# Editing a nanobody against a homeodomain-like protein

The target is a homeodomain-like domain-containing protein from Nocardiopsaceae: MSHPIDDVEQLIANAEAEMPPSTRSRLIAKLRMGKHIDEAAAELEISPRQVFSTARILQSFGDQLDSTLTDQRDPSLPHGTVTGYNKRCRCPECRGALQRRI

The starting binder is a nanobody (VHH): QVQLVETGGGLVQPGGSLRLSCTASGFLVVLNIMNWVRQAPGKGLEWLSGISKVRGETYYADSVKGRFTISRDNAKNTLYLQMNSLQPDDTAVYFCAKQGFGYSKPGNLNALDIWGQGTQVTVSS

Predicted starting complex, target first:
Amino acid sequence: MSHPIDDVEQLIANAEAEMPPSTRSRLIAKLRMGKHIDEAAAELEISPRQVFSTARILQSFGDQLDSTLTDQRDPSLPHGTVTGYNKRCRCPECRGALQRRI
Amino acid sequence: QVQLVETGGGLVQPGGSLRLSCTASGFLVVLNIMNWVRQAPGKGLEWLSGISKVRGETYYADSVKGRFTISRDNAKNTLYLQMNSLQPDDTAVYFCAKQGFGYSKPGNLNALDIWGQGTQVTVSS
């Protein structure tokens, strides 16, 4: 059973297998070119859910992903709100706003 | 539904010990930064302790370091706070809270997005 997990090392190993370093680097490069994460992930044959799941487990990748999404976001959107998320922003502030919704 | 429920509070004499539990629903404790915070009567919120996601590194406020121990049981999806050497000024409502997006380490009260209802701890003769 994968969750809840007693074996942190196995959790990390599975995340590394799901997105190896080259795949993580290619994703970041696509985002830096201005692609939305939905399209960038699709081009690598992974889902955005898999990307964010991996980012939660692999700390340095997660930090890099969040920094890249912040740098590439549309500055005219109301970041940190559900409205920004609904207009397709996936920066950490907009994802956080959706998570705070009850 | 996303929920945190604290249990284990109560009345204890000075010098005593108490273990608080916080059971999560709707998310996994192991995948989130988790914190303990307290509020003494008539006072503001005081961050006490936190545990990082995945690797479980622990962090403590100076006021409780050496007396309190944060831990988690990933199989039970439960966070704990072991409190030893309790004194009257530890009297407070104790909350567990999940950290949202933001900093990668515990300790930022403004980053806490899901809170439990709290459990009362009273240290008195």

Residues are numbered sequentially along each chain, without an antibody numbering scheme. The site is mostly helical and draws on three stretches of the target: V8 to I12, A55 to D66, and P92 to I102. At the start, the binder's CDR2 loop meets target E9 and I12, CDR1 and CDR2 both reach target R56, and CDR3 lies against the third stretch. All structures and outcomes here come from computer prediction, and none is measured in an experiment. Each variant is made from the best design so far, called the incumbent, and compared with it.

1. Problem: Does N32I together with S104N compromise recognition of the target? Solution: Yes, predicted recognition suffers, and the starting design stays. In CDR1, N32 hydrogen-bonds to target R56, while S104 in CDR3 only grazes target Q59 and D63. The variant cannot be placed reliably on the target. An isoleucine side chain cannot make that hydrogen bond, which may explain the loss, but neither edit is tested alone.

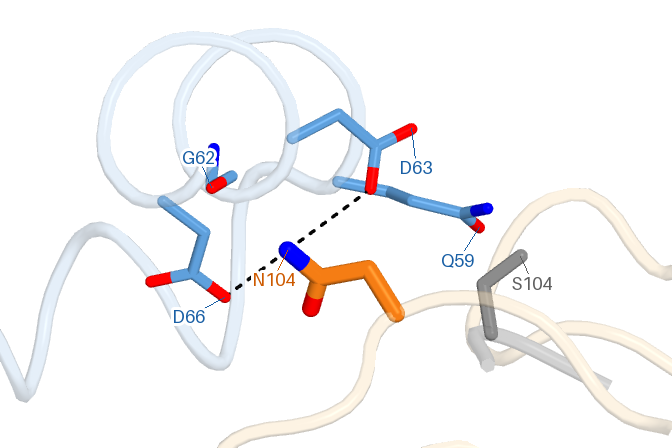
Binder edit S104N near target Q59, G62, D63 and D66, with the old side chain gray, the new one orange and target residues blue. Each close-up shows one of several predicted models, with close polar atoms joined by dashes; the text follows the consensus of the predictions, so the two can differ.

2. Problem: Were the binder to carry L31Q, how would it fare against the incumbent? Solution: Likely on par, so the edit is not kept. L31 in CDR1 hydrogen-bonds to target R56 through its backbone. Glutamine also bonds to R56 and rests against target R56 and I57. Binder K53 moves its hydrogen bond from the backbone of target R56 to that of A55 and meets target Q59, while binder K98 gains a bond to target Q99. These extra contacts bring no clear benefit.

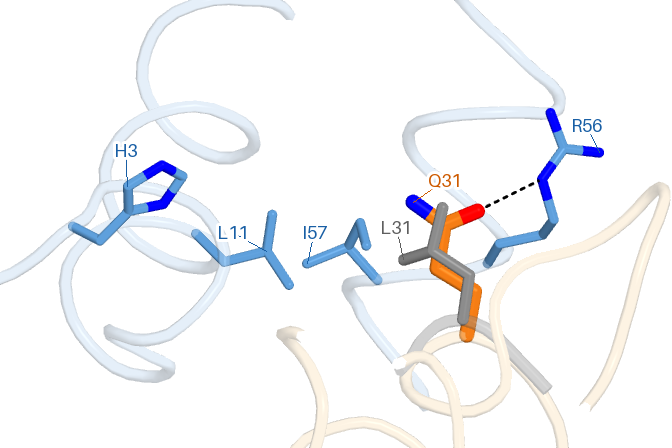
Binder edit L31Q with target H3, L11, R56 and I57.

3. Problem: Is binding enhanced by K98Q? Solution: No, predicted binding is essentially unaltered, and K98 stays. This CDR3 lysine only brushes target Q99, and glutamine finds no lasting contact. Elsewhere, binder D113 gains a salt bridge with target R100. The lysine's charge seems to matter little in this design.

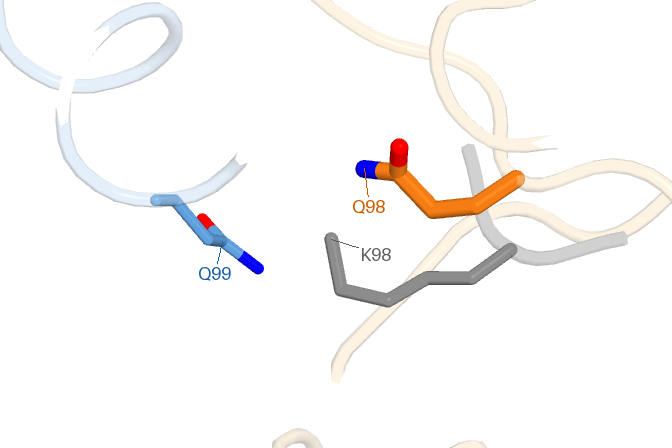
Binder edit K98Q with target Q99.

4. Problem: How do L28T and V54I change affinity for the target? Solution: They are predicted to lower it, and both are dropped. L28 in CDR1 has no stable contact, whereas V54 in CDR2 sits against target I12. Isoleucine's extra carbon might crowd that spot, or threonine might disturb CDR1. With no dependable model of the variant complex, the cause remains open.

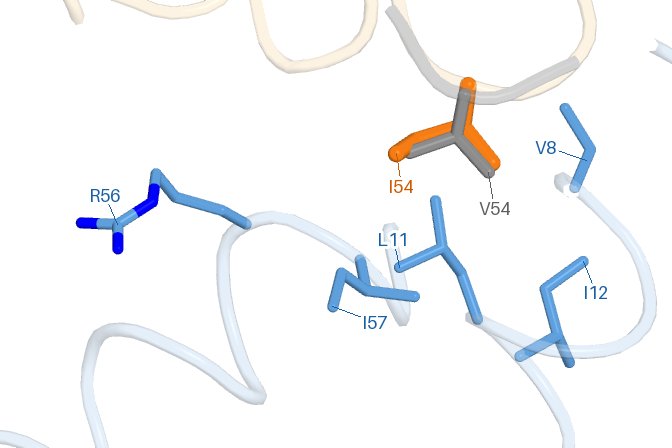
Binder edit V54I with target V8, L11, I12, R56 and I57.

5. Problem: What is the expected binding outcome of K53R? Solution: Improved binding is expected, and this variant becomes the incumbent. The CDR2 lysine leans on target R56 and hydrogen-bonds to its backbone. Arginine keeps the bond and adds a salt bridge with target D63, plausibly because its broad guanidinium group can serve several partners. CDR3 also gains hydrogen bonds, from K98 to target Q99 and from the backbones of G102 and S104 to target D66 and Q59, respectively.

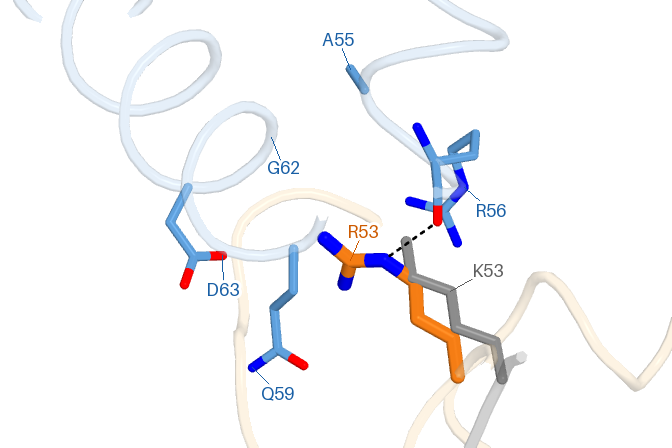
Binder edit K53R with target A55, R56, Q59, G62 and D63.

6. Problem: Does D113W compromise recognition? Solution: Yes, severely in the prediction, so D113 stays. In the incumbent, this CDR3 aspartate lies against target R100 and forms a salt bridge with it. Tryptophan removes the charge and adds a bulky ring, and either change could explain why no convincing bound arrangement emerges.

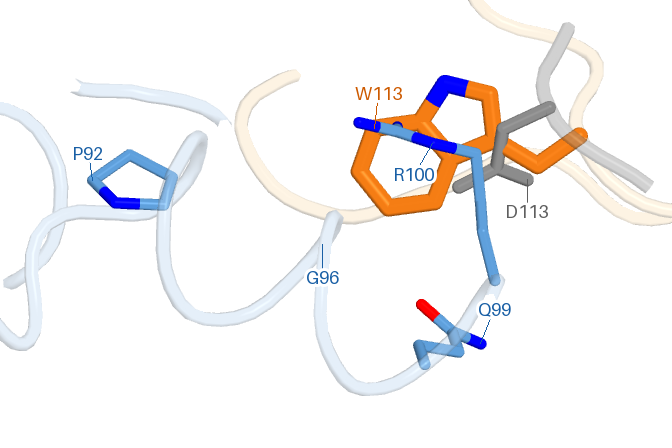
Binder edit D113W with target P92, G96, Q99 and R100.

7. Problem: How would a binder carrying I114E fare relative to the incumbent? Solution: Likely far worse, and the edit is discarded. I114 in CDR3 rests against target R100. Glutamate might seem a natural partner for arginine, yet the variant's placement becomes uncertain. The isoleucine may supply nonpolar contact with the arginine's long side chain, or help shape the loop, in a way that another acid beside binder D113 cannot.

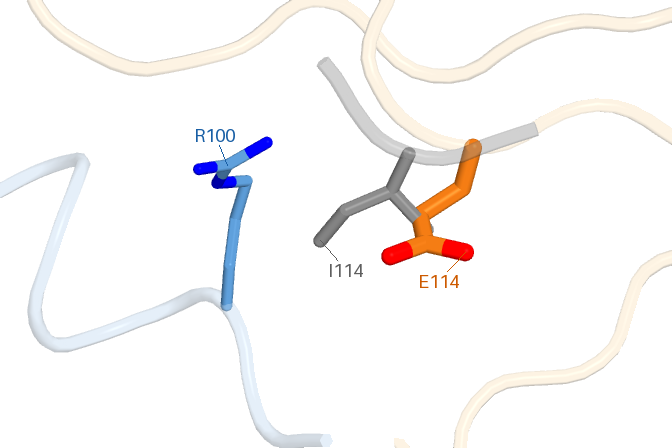
Binder edit I114E with target R100.

8. Problem: Does F101E enhance binding? Solution: No, predicted binding is diminished, and F101 remains. Its ring projects from CDR3 onto target P92, R95, G96 and Q99. Glycine leaves a helix surface open, which can suit a flat, nonpolar ring. Glutamate probably covers this patch poorly, although the variant yields no trustworthy structure to confirm that.

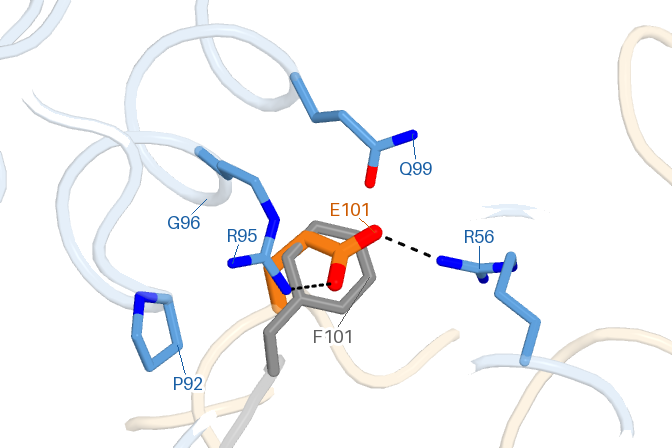
Binder edit F101E with target R56, P92, R95, G96 and Q99.

9. Problem: How does V30L change affinity? Solution: It raises predicted affinity, and the edit joins K53R in the incumbent. Valine in CDR1 only skims target I5 and V8, whereas the longer leucine settles against I5. Better hydrophobic contact is the likely reason, and the gain comes even though binder R53 loses its salt bridge with target D63.

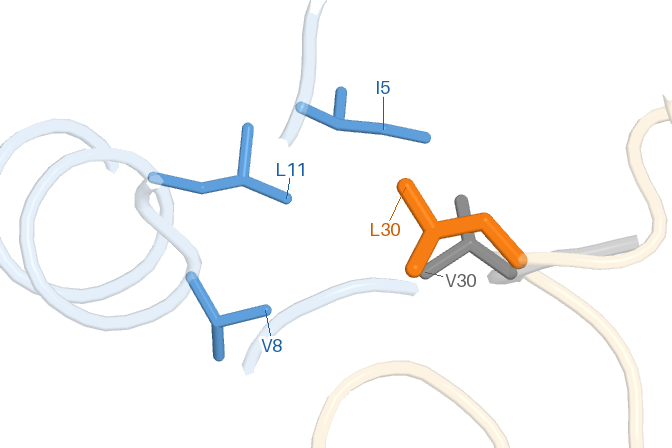
Binder edit V30L with target I5, V8 and L11.

10. Problem: What binding outcome is expected from F27L with F101S? Solution: Greatly diminished binding is expected, and neither edit is kept. F27 in CDR1 has only glancing contact with target Q99, while binder F101 now covers target R56, P92, R95, G96 and Q99. The variant has no well-defined position on the target. Serine is probably too small to replace the ring, but F27L may share the blame.

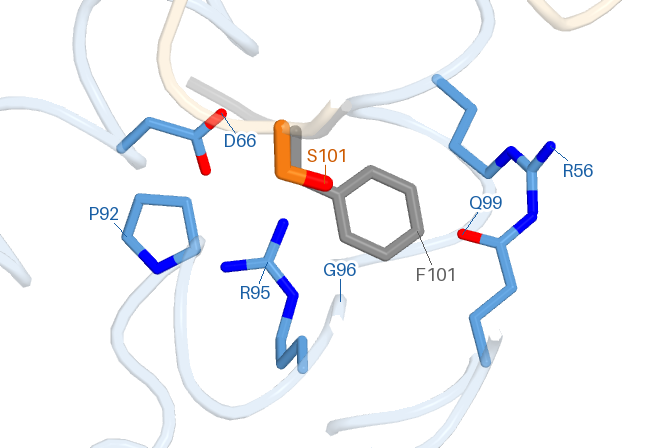
Binder edit F101S with target R56, D66, P92, R95, G96 and Q99.

11. Problem: Does F101E compromise recognition now that the incumbent carries V30L? Solution: Yes, predicted recognition falls sharply, and the incumbent stands. Glutamate forms a salt bridge with target R56 and still touches R95, but gives up the packing against target P92, G96 and Q99. The binder shifts, bringing its V54 onto target L11, while its R53, K98 and G102 lose their respective interactions with target Q59, Q99 and D66. A new charge pair apparently cannot replace the ring's broad fit.

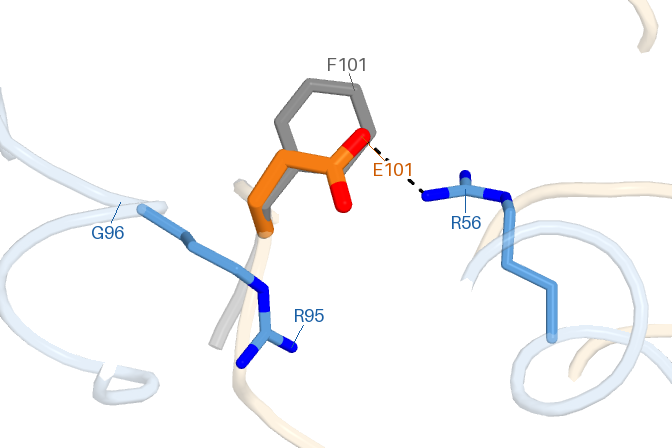
Binder edit F101E with target R56, R95 and G96, the old binder laid onto the new pose.

12. Problem: Were the binder to carry R55L, how would it compare with the incumbent? Solution: Likely worse, so R55 stays. This CDR2 arginine forms a salt bridge with target E9 and lies along target I12. Leucine scarcely reaches target V8 and I12. Binder R53 regains its bridge to target D63, but that seems insufficient to cover the loss here.

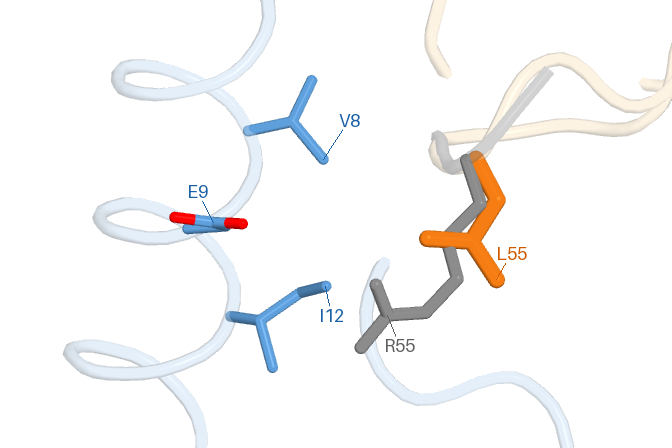
Binder edit R55L with target V8, E9 and I12.

13. Problem: Is binding enhanced by K105E with P106F? Solution: Yes, predicted binding is enhanced, and both edits enter the incumbent. Neither CDR3 position holds a contact with the target, before or after. The salt bridge between binder R53 and target D63 returns, so an indirect effect on loop shape is possible. Direct contacts do not explain the gain, and neither edit can be credited alone.

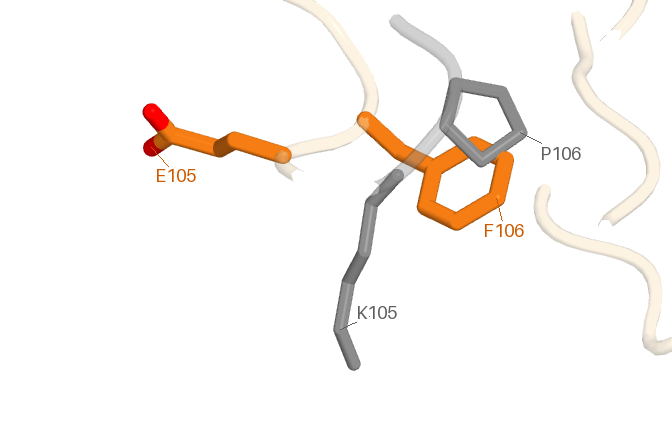
Binder edits K105E and P106F, with no target residue close enough to be drawn.

14. Problem: How does R55L change affinity in this new incumbent? Solution: It leaves predicted affinity about the same, and the edit is not adopted. As in variant 12, the salt bridge to target E9 and the packing against target I12 give way to faint contact with V8 and I12. These contacts do not explain the different outcome. The arginine's value appears to depend on the rest of the binder.

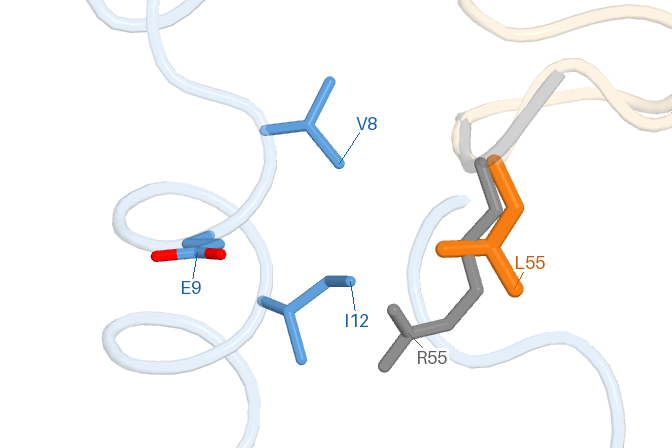
Binder edit R55L beside target V8, E9 and I12.

15. Problem: What is the expected binding outcome of V54N with S104R? Solution: Much weaker binding is expected, and both edits are dropped. Binder V54 nestles against target I12 and I57, while binder S104 lightly touches target D63. The variant complex cannot be modelled with confidence. Polar asparagine may be a poor match for those isoleucines, but the bulky arginine could also be responsible.

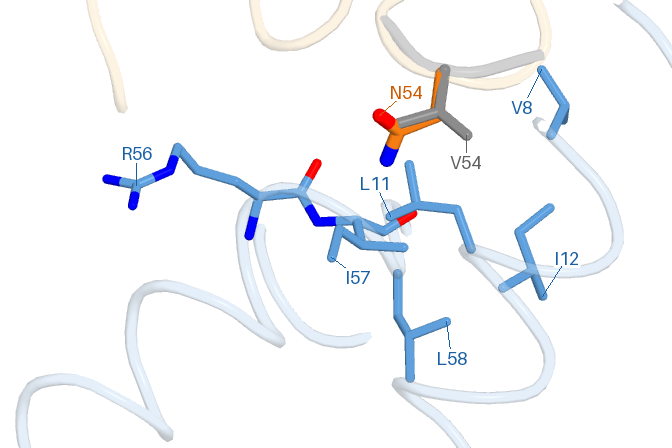
Binder edit V54N with target V8, L11, I12, R56, I57 and L58, the variant laid onto the earlier design's pose.

16. Problem: Does L31D compromise recognition? Solution: Yes, predicted recognition is far poorer, so L31 stays. Leucine rests against target R56, and aspartate keeps that contact while adding a salt bridge. The contacts alone therefore do not explain the loss. Since neutral glutamine is tolerated here in variant 2, albeit in an earlier design, one possibility is that partly burying a charge costs more than the bridge returns.

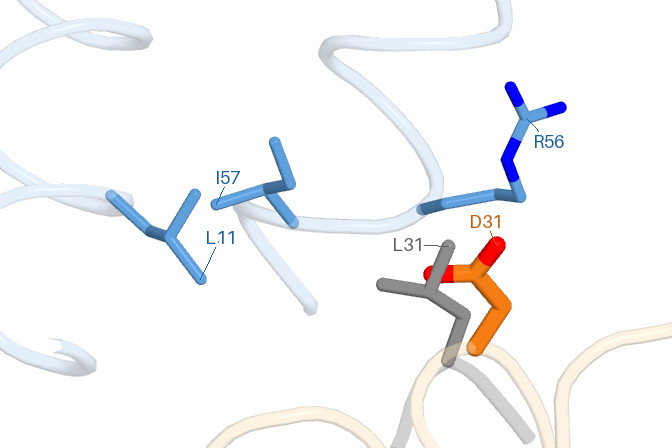
Binder edit L31D with target L11, R56 and I57.

17. Problem: How would a binder carrying F27S fare relative to the incumbent? Solution: Likely far worse, and F27 is retained. The ring makes only marginal contact with target Q99, yet with serine the binder finds no reliable placement. So slight a contact hardly accounts for the result. Phenylalanine may instead support the fold of CDR1, which could also bear on variant 10.

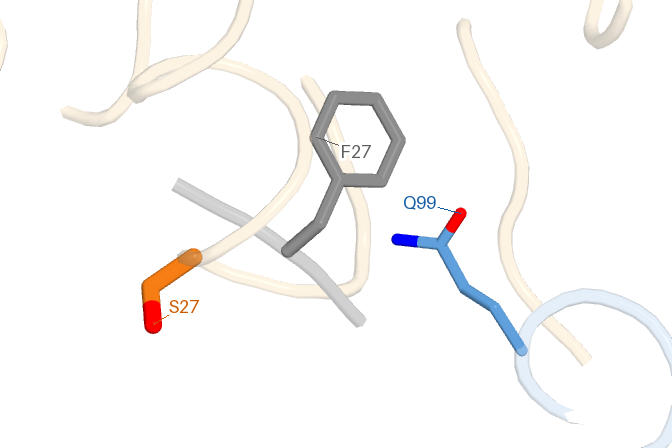
Binder edit F27S with target Q99, the variant laid onto the earlier design's pose.

The best design overall is variant 13, carrying V30L, K53R, K105E and P106F: QVQLVETGGGLVQPGGSLRLSCTASGFLVLLNIMNWVRQAPGKGLEWLSGISRVRGETYYADSVKGRFTISRDNAKNTLYLQMNSLQPDDTAVYFCAKQGFGYSEFGNLNALDIWGQGTQVTVSS

It is predicted to bind far better than the starting design, with moderate confidence in the modelled interface.

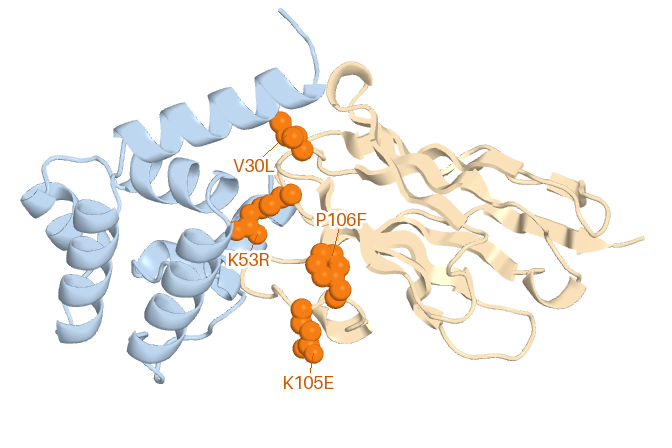
The whole final complex, with the target pale blue, the binder pale orange and the side chains that differ from the start as orange spheres.

The predictions favor a binder that combines nonpolar packing with a few well-placed charges. In CDR3, they favor an aromatic F101 over target P92, R95, G96 and Q99, and an acidic D113 beside a nonpolar I114 at target R100. Hydrogen bonds from binder K98 to target Q99 and from the binder's G102 backbone to target D66 accompany these contacts. In CDR2, they favor arginine at 53, reaching target D63 and the backbone of A55 and R56. The small, hydrophobic binder V54 fits against target I12 and I57, though it is never edited alone, and binder R55 pairs with target E9 but helps in only one of the two designs tested. In CDR1, they favor leucine at 30, long enough to reach target I5, and an uncharged residue at 31.

The predictions disfavor trading the binder's F101 ring for a polar side chain, replacing its D113 with a bulky ring, or placing an acid at 31, 101 or 114 merely because a target arginine is near. They also favor keeping binder F27 and the E105 and F106 pair, which appear to matter despite having little or no contact with the target.